# A minibinder on the sheet of Urm1

The binder covered a stretch of beta sheet on ubiquitin-related modifier 1 (Urm1) from Yarrowia, together with nearby loops, a short acidic helix and the C-terminal tail. It was a 94-residue minibinder that faced this surface with its first two helices.

Target sequence: MQITVEFSGGLETAFDGNKKHVLDVPEGSSVNWLLHHMVETLMPDHKREEGKNIFLQDESVRPGVLVLINDSDWELEGEDQYILQPRDVIIFASTLHGG

Starting binder: SEEDEEERKELVETLDMILKAADKRLERFEQGEVSIRVLEGMLEILQNAISALRESEEKHGDFTEEELQALLEVRDMERKYKRRIEEYEREKKQ

All structures and binding outcomes here were computational predictions, not experimental measurements. Each round made one or more replacements in the template, the best design up to that point.

## The sheet and its borders

Round 1 tested I45T in helix 2, which on its own appeared to disfavor binding in the model. Isoleucine had rested against target G64 and L66, whereas threonine only grazed G64. The smaller, polar side chain probably covered this nonpolar spot less well. The template was unchanged.

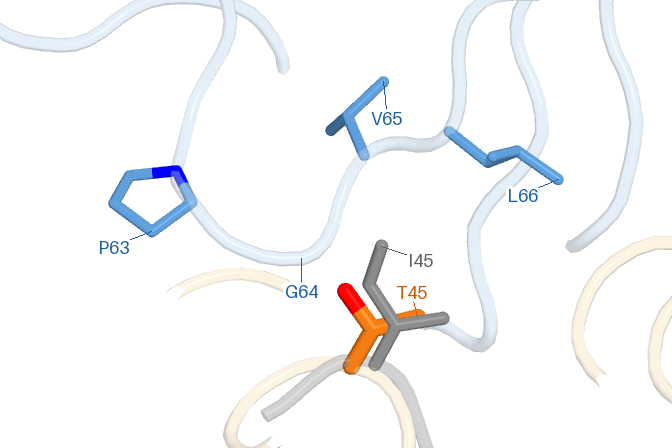
I45T beside target G64 and L66, with the old side chain gray, the new one orange and target residues blue. In every panel, a dashed line is a polar contact in that particular model; the discussion ignores those that don't recur across predictions.

Round 2 combined R25V, E44Q and I45K, which seemed to disfavor the modelled complex relative to the template. V25 touched target L76 but gave up arginine's salt bridge to D73, and Q44 left target P63. K45 still lay against target G64 and L66 and paired with E75, while binder T14 and A21 lost contacts. No single cause could be separated, and the set was dropped.

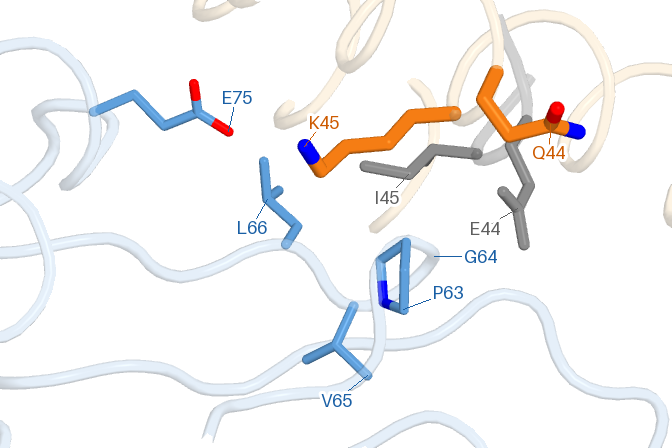
I45K and E44Q near target P63, G64, L66 and E75.

In round 3, the model suggested that T14I, in helix 1, enhanced recognition of the target. Threonine had hydrogen-bonded to target S8; isoleucine packed against both S8 and A93. Covering these small sheet residues was apparently worth more than the hydrogen bond. T14I entered the template.

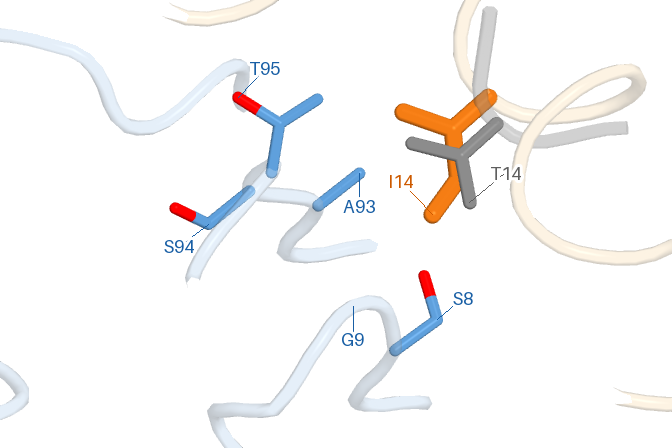
T14I over target S8 and A93.

Round 4 made R28H, farther along helix 1, and the predicted outcome was a gain in binding. Both side chains leaned on target L76, while binder A21 shifted from target D73 to L66. A compact ring may have suited the leucine better than a long, charged chain, though the contacts did not settle this. R28H was carried forward.

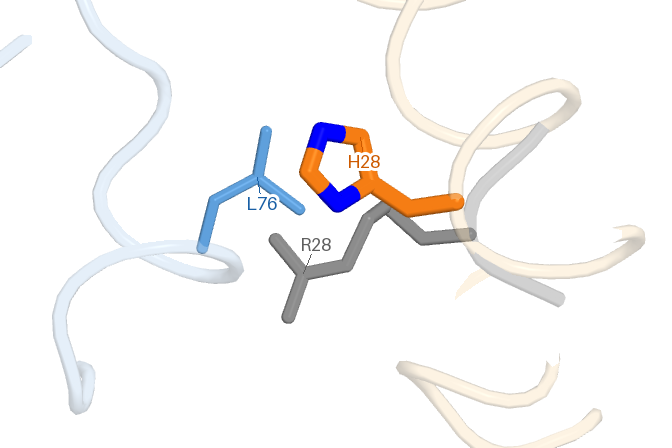
R28H next to target L76.

## The outer surface

Round 5's E67Q variant, modelled with the target, was seemingly no different as a binder. Neither side chain at this helix 3 position held a contact with the target, so removing the charge presumably mattered little. The template stayed.

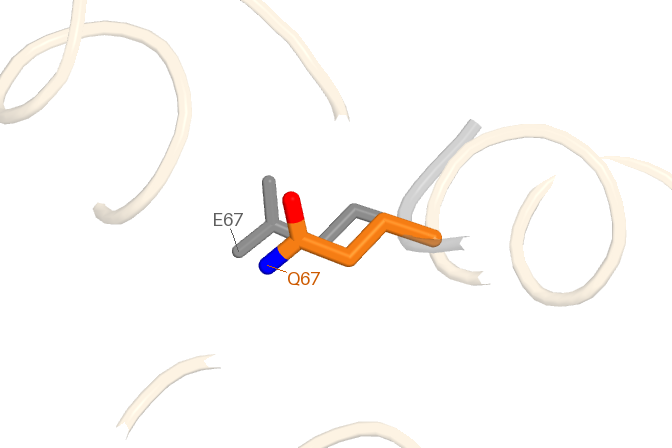
E67Q, with no target residue close enough to draw.

Taken alone, E7R in round 6 was predicted to be about neutral for binding. Neither residue, near the start of helix 1, engaged the target steadily, which probably explained why a charge reversal was tolerated. It was not kept.

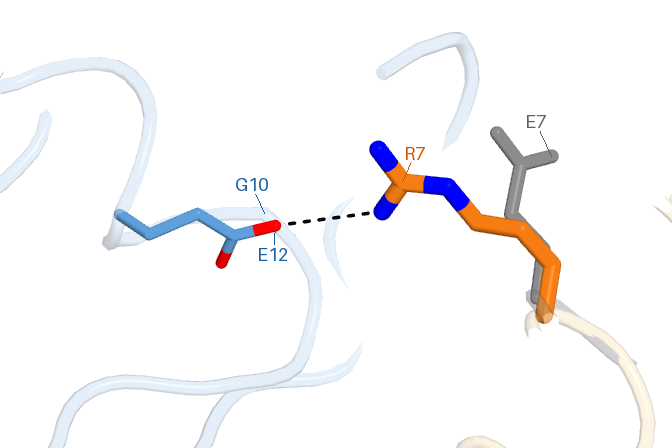
E7R near target G10 and E12.

## The middle of the interface

Round 7 joined I18T, V38I and I45V, which seemed to strongly disfavor the modelled complex. T18 lost isoleucine's faint touch on target T95, while I38 still met target E75 and V45 still met G64. Shrinking two side chains near target L66 may have loosened the packing, but these modest contact changes hardly explained so large a drop. All three were discarded.

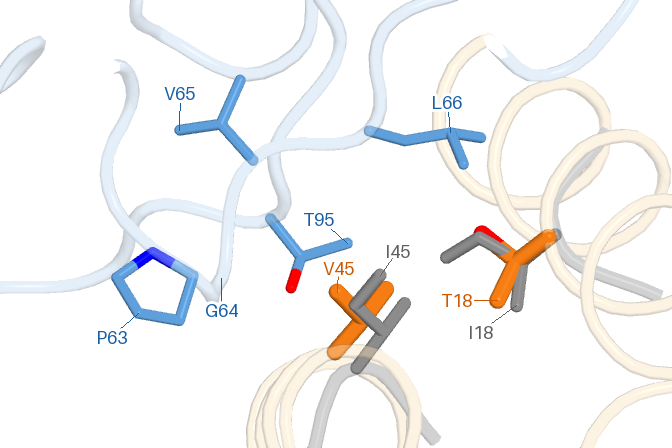
I45V and I18T around target G64, L66 and T95.

For round 8, the model suggested that M17E, in helix 1, severely hindered recognition. Methionine had packed against target L68; glutamate merely brushed L66 and L68, and binder I14 lost its hold on target S8 and A93. A carboxylate is costly to strip of water, and leucines offer nothing to pair with it. M17 was retained.

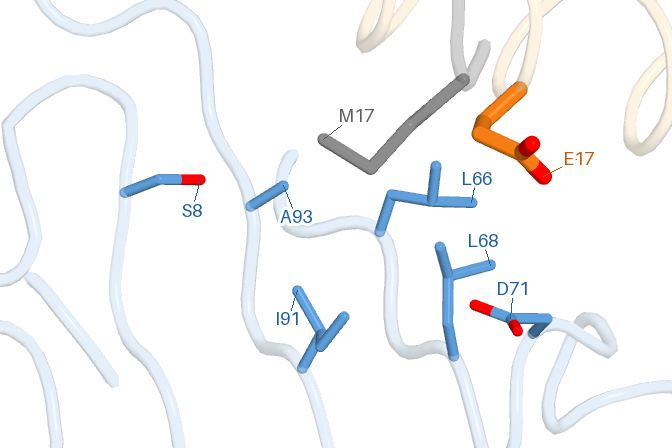
M17E facing target L66, L68, I91 and A93.

Round 9 tried I18F, with no real change in predicted binding. Isoleucine had scarcely reached target L66 and T95, whereas the ring spread over L66, A93, S94 and T95. Binder I45 gained contact with target L66, but I14 lost A93, so the gains may have been offset. The template kept I18.

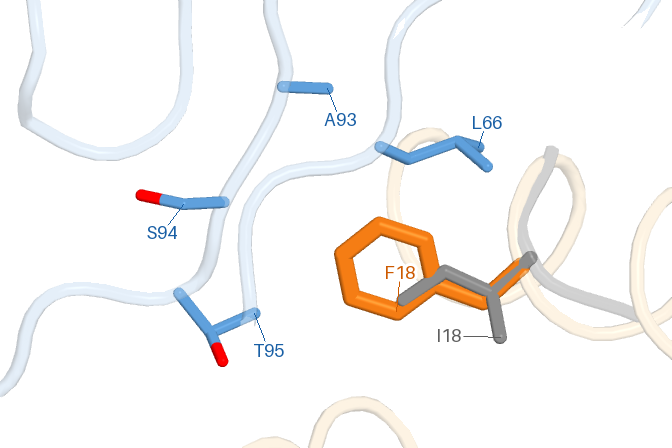
I18F against target L66, A93, S94 and T95.

## The tail and the neighboring sheet

Round 10's E55D variant was seemingly much the same as a binder in the model. Glutamate in helix 2 had only skimmed target H97 and G98, and the shorter aspartate skimmed G98 alone. There was apparently little to lose, and E55 stayed.

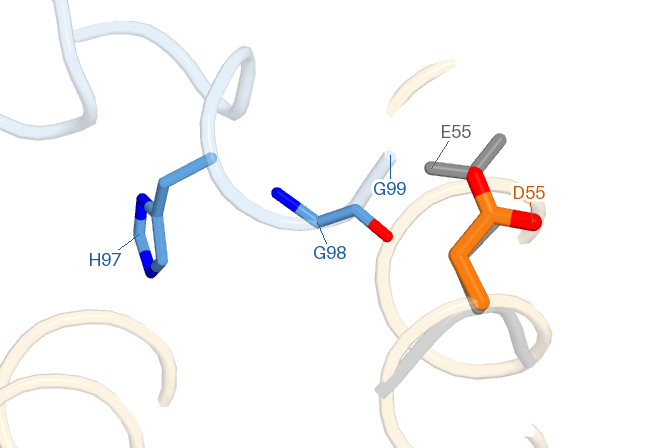
E55D beside target H97, G98 and G99.

By itself, E55N in round 11 appeared neutral for predicted binding. Asparagine traded the faint contacts with target H97 and G98 for an equally faint one with G99, suggesting that the charge contributed little. The template was unchanged.

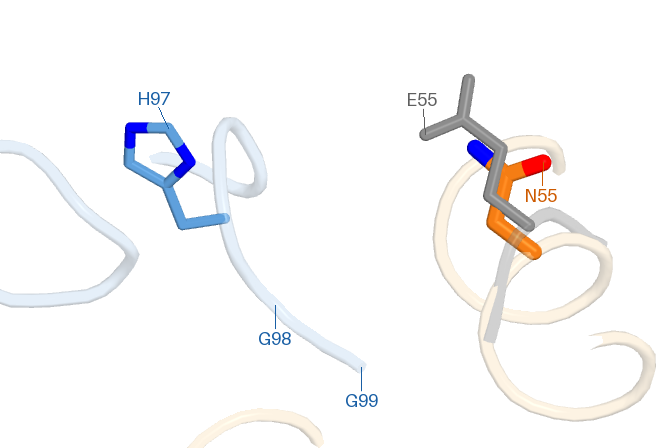
E55N along target H97, G98 and G99.

Round 12 brought together I18F, V34L and I45M, which relative to the template seemed to favor the modelled complex. F18 lay on target L66, S94 and T95. L34, in the loop between the first two helices, turned a glancing contact with target L76 into real packing, and M45 reached target L66 as well as G64. Since I18F alone had changed little, the benefit probably required one or both of the others. All three joined the template.

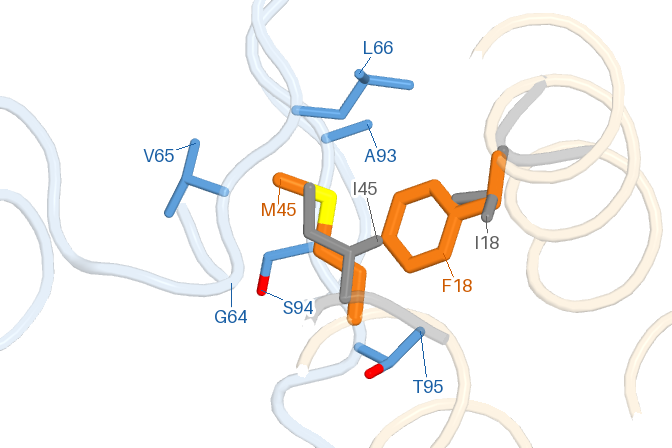
I18F and I45M around target G64, L66, S94 and T95.

In round 13, the model suggested that L11Q, A21M and R25K together greatly hindered recognition. Q11 still met target H97, M21 reached L68 as well as L66, and K25 formed salt bridges with E75 as well as D73. The added contacts did not explain the loss, though methionine might have crowded the space that alanine had occupied. The set was rejected.

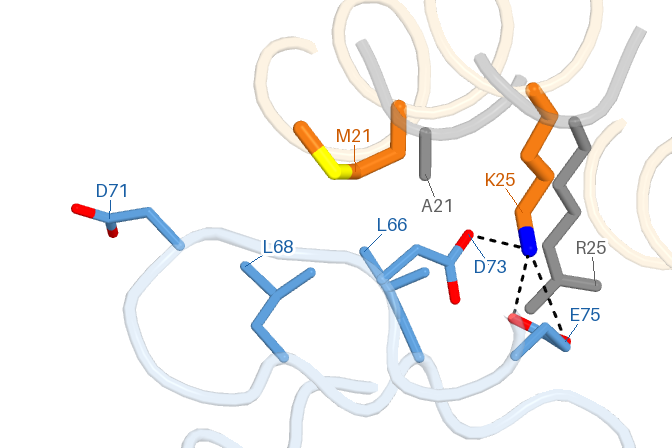
R25K and A21M near target L66, L68, D73 and E75.

Round 14 tested A21L, and the predicted outcome was a large loss of binding. Leucine kept alanine's contact with target L66 but also pressed on charged D73, while binder A52 lost target T95. Together with round 13, this suggested that bulk at position 21 disturbed the seating of the helices. Alanine stayed.

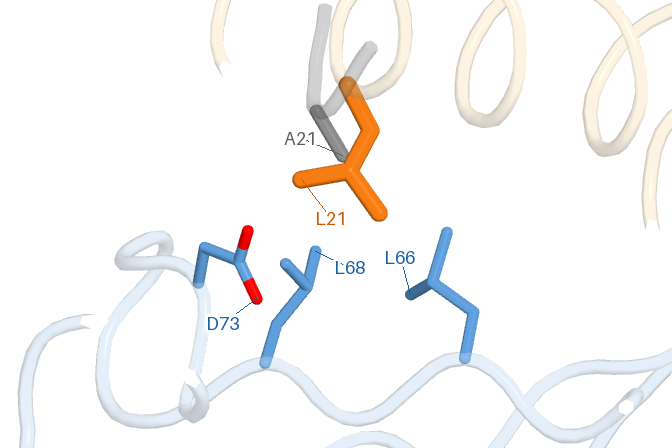
A21L among target L66, L68 and D73.

Round 15's E55L variant, modelled in the complex, seemingly bound about as well as the template. Leucine packed on target G98, which glutamate had only grazed, while binder L11 lost target H97. A glycine in a probably mobile tail offered little surface to bury. The replacement was not adopted.

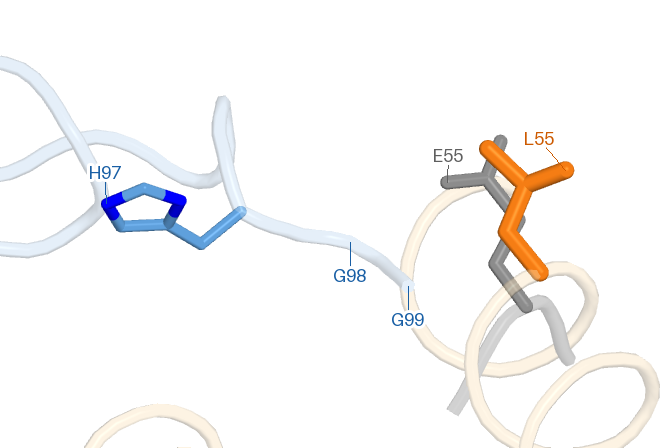
E55L next to target H97, G98 and G99.

Taken together, F18H, A49M and A52L in round 16 appeared to strongly disfavor predicted binding. All three original residues had touched target T95, A49 only lightly, but the variant could not be placed reliably on the target, so its contacts were unknown. A more polar ring or crowding by the enlarged side chains could have been responsible. None was kept.

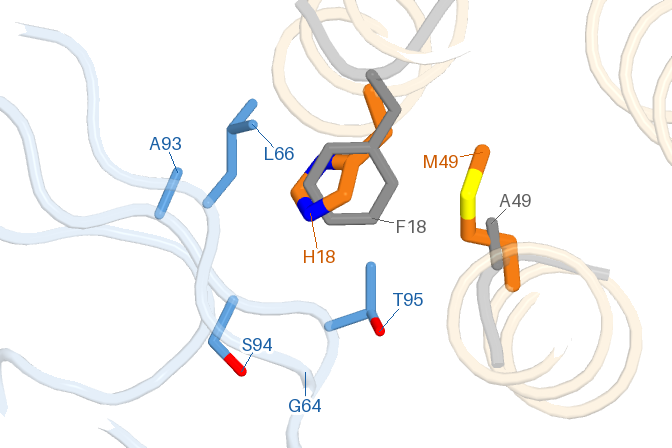
F18H and A49M near target L66, S94 and T95.

Round 17 made A49T, which relative to the template seemed to disfavor the modelled complex. Like alanine, threonine only brushed target T95. However, binder F18 shifted from target T95 toward A93, L11 left target H97, and R37 lost its salt bridge to target E79. The branched side chain may have nudged the helices out of place. A49 remained.

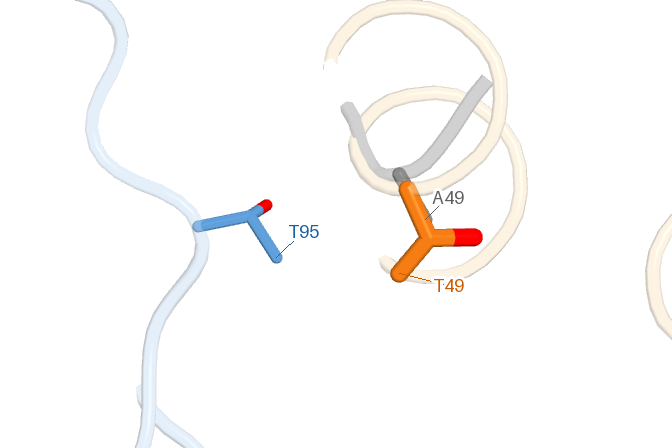
A49T beside target T95.

## The whole interface

The best design was the round 12 template, carrying T14I, I18F, R28H, V34L and I45M. It was predicted to bind far better than the start, with a confidently modelled interface.

Final binder: SEEDEEERKELVEILDMFLKAADKRLEHFEQGELSIRVLEGMLEMLQNAISALRESEEKHGDFTEEELQALLEVRDMERKYKRRIEEYEREKKQ

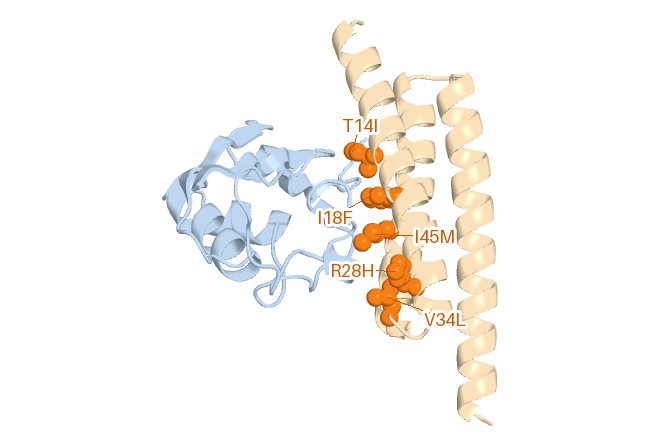
The final complex, with the target pale blue, the binder pale orange and side chains that differ from the start as orange spheres.

The predictions favored nonpolar cover for the target's sheet: binder I14 over S8 and A93, M17 on L68, and F18 and M45 around L66. Target L76 was covered by binder H28 and L34, although the gain from F18, L34 and M45 was seen only as a set. Salt bridges bordered this core, from binder E10 to target K19, R25 to D73, and R37 to E75 and E79, but their individual value was not isolated.

The predictions also favored alanine at binder positions 21 and 49, near target L66 and T95, while A52 was changed only in combination. Positions 7, 55 and 67 tolerated the replacements tried. The modelled outcomes argued against bulk at 21, an acid at 17, and threonine at 45 or 49.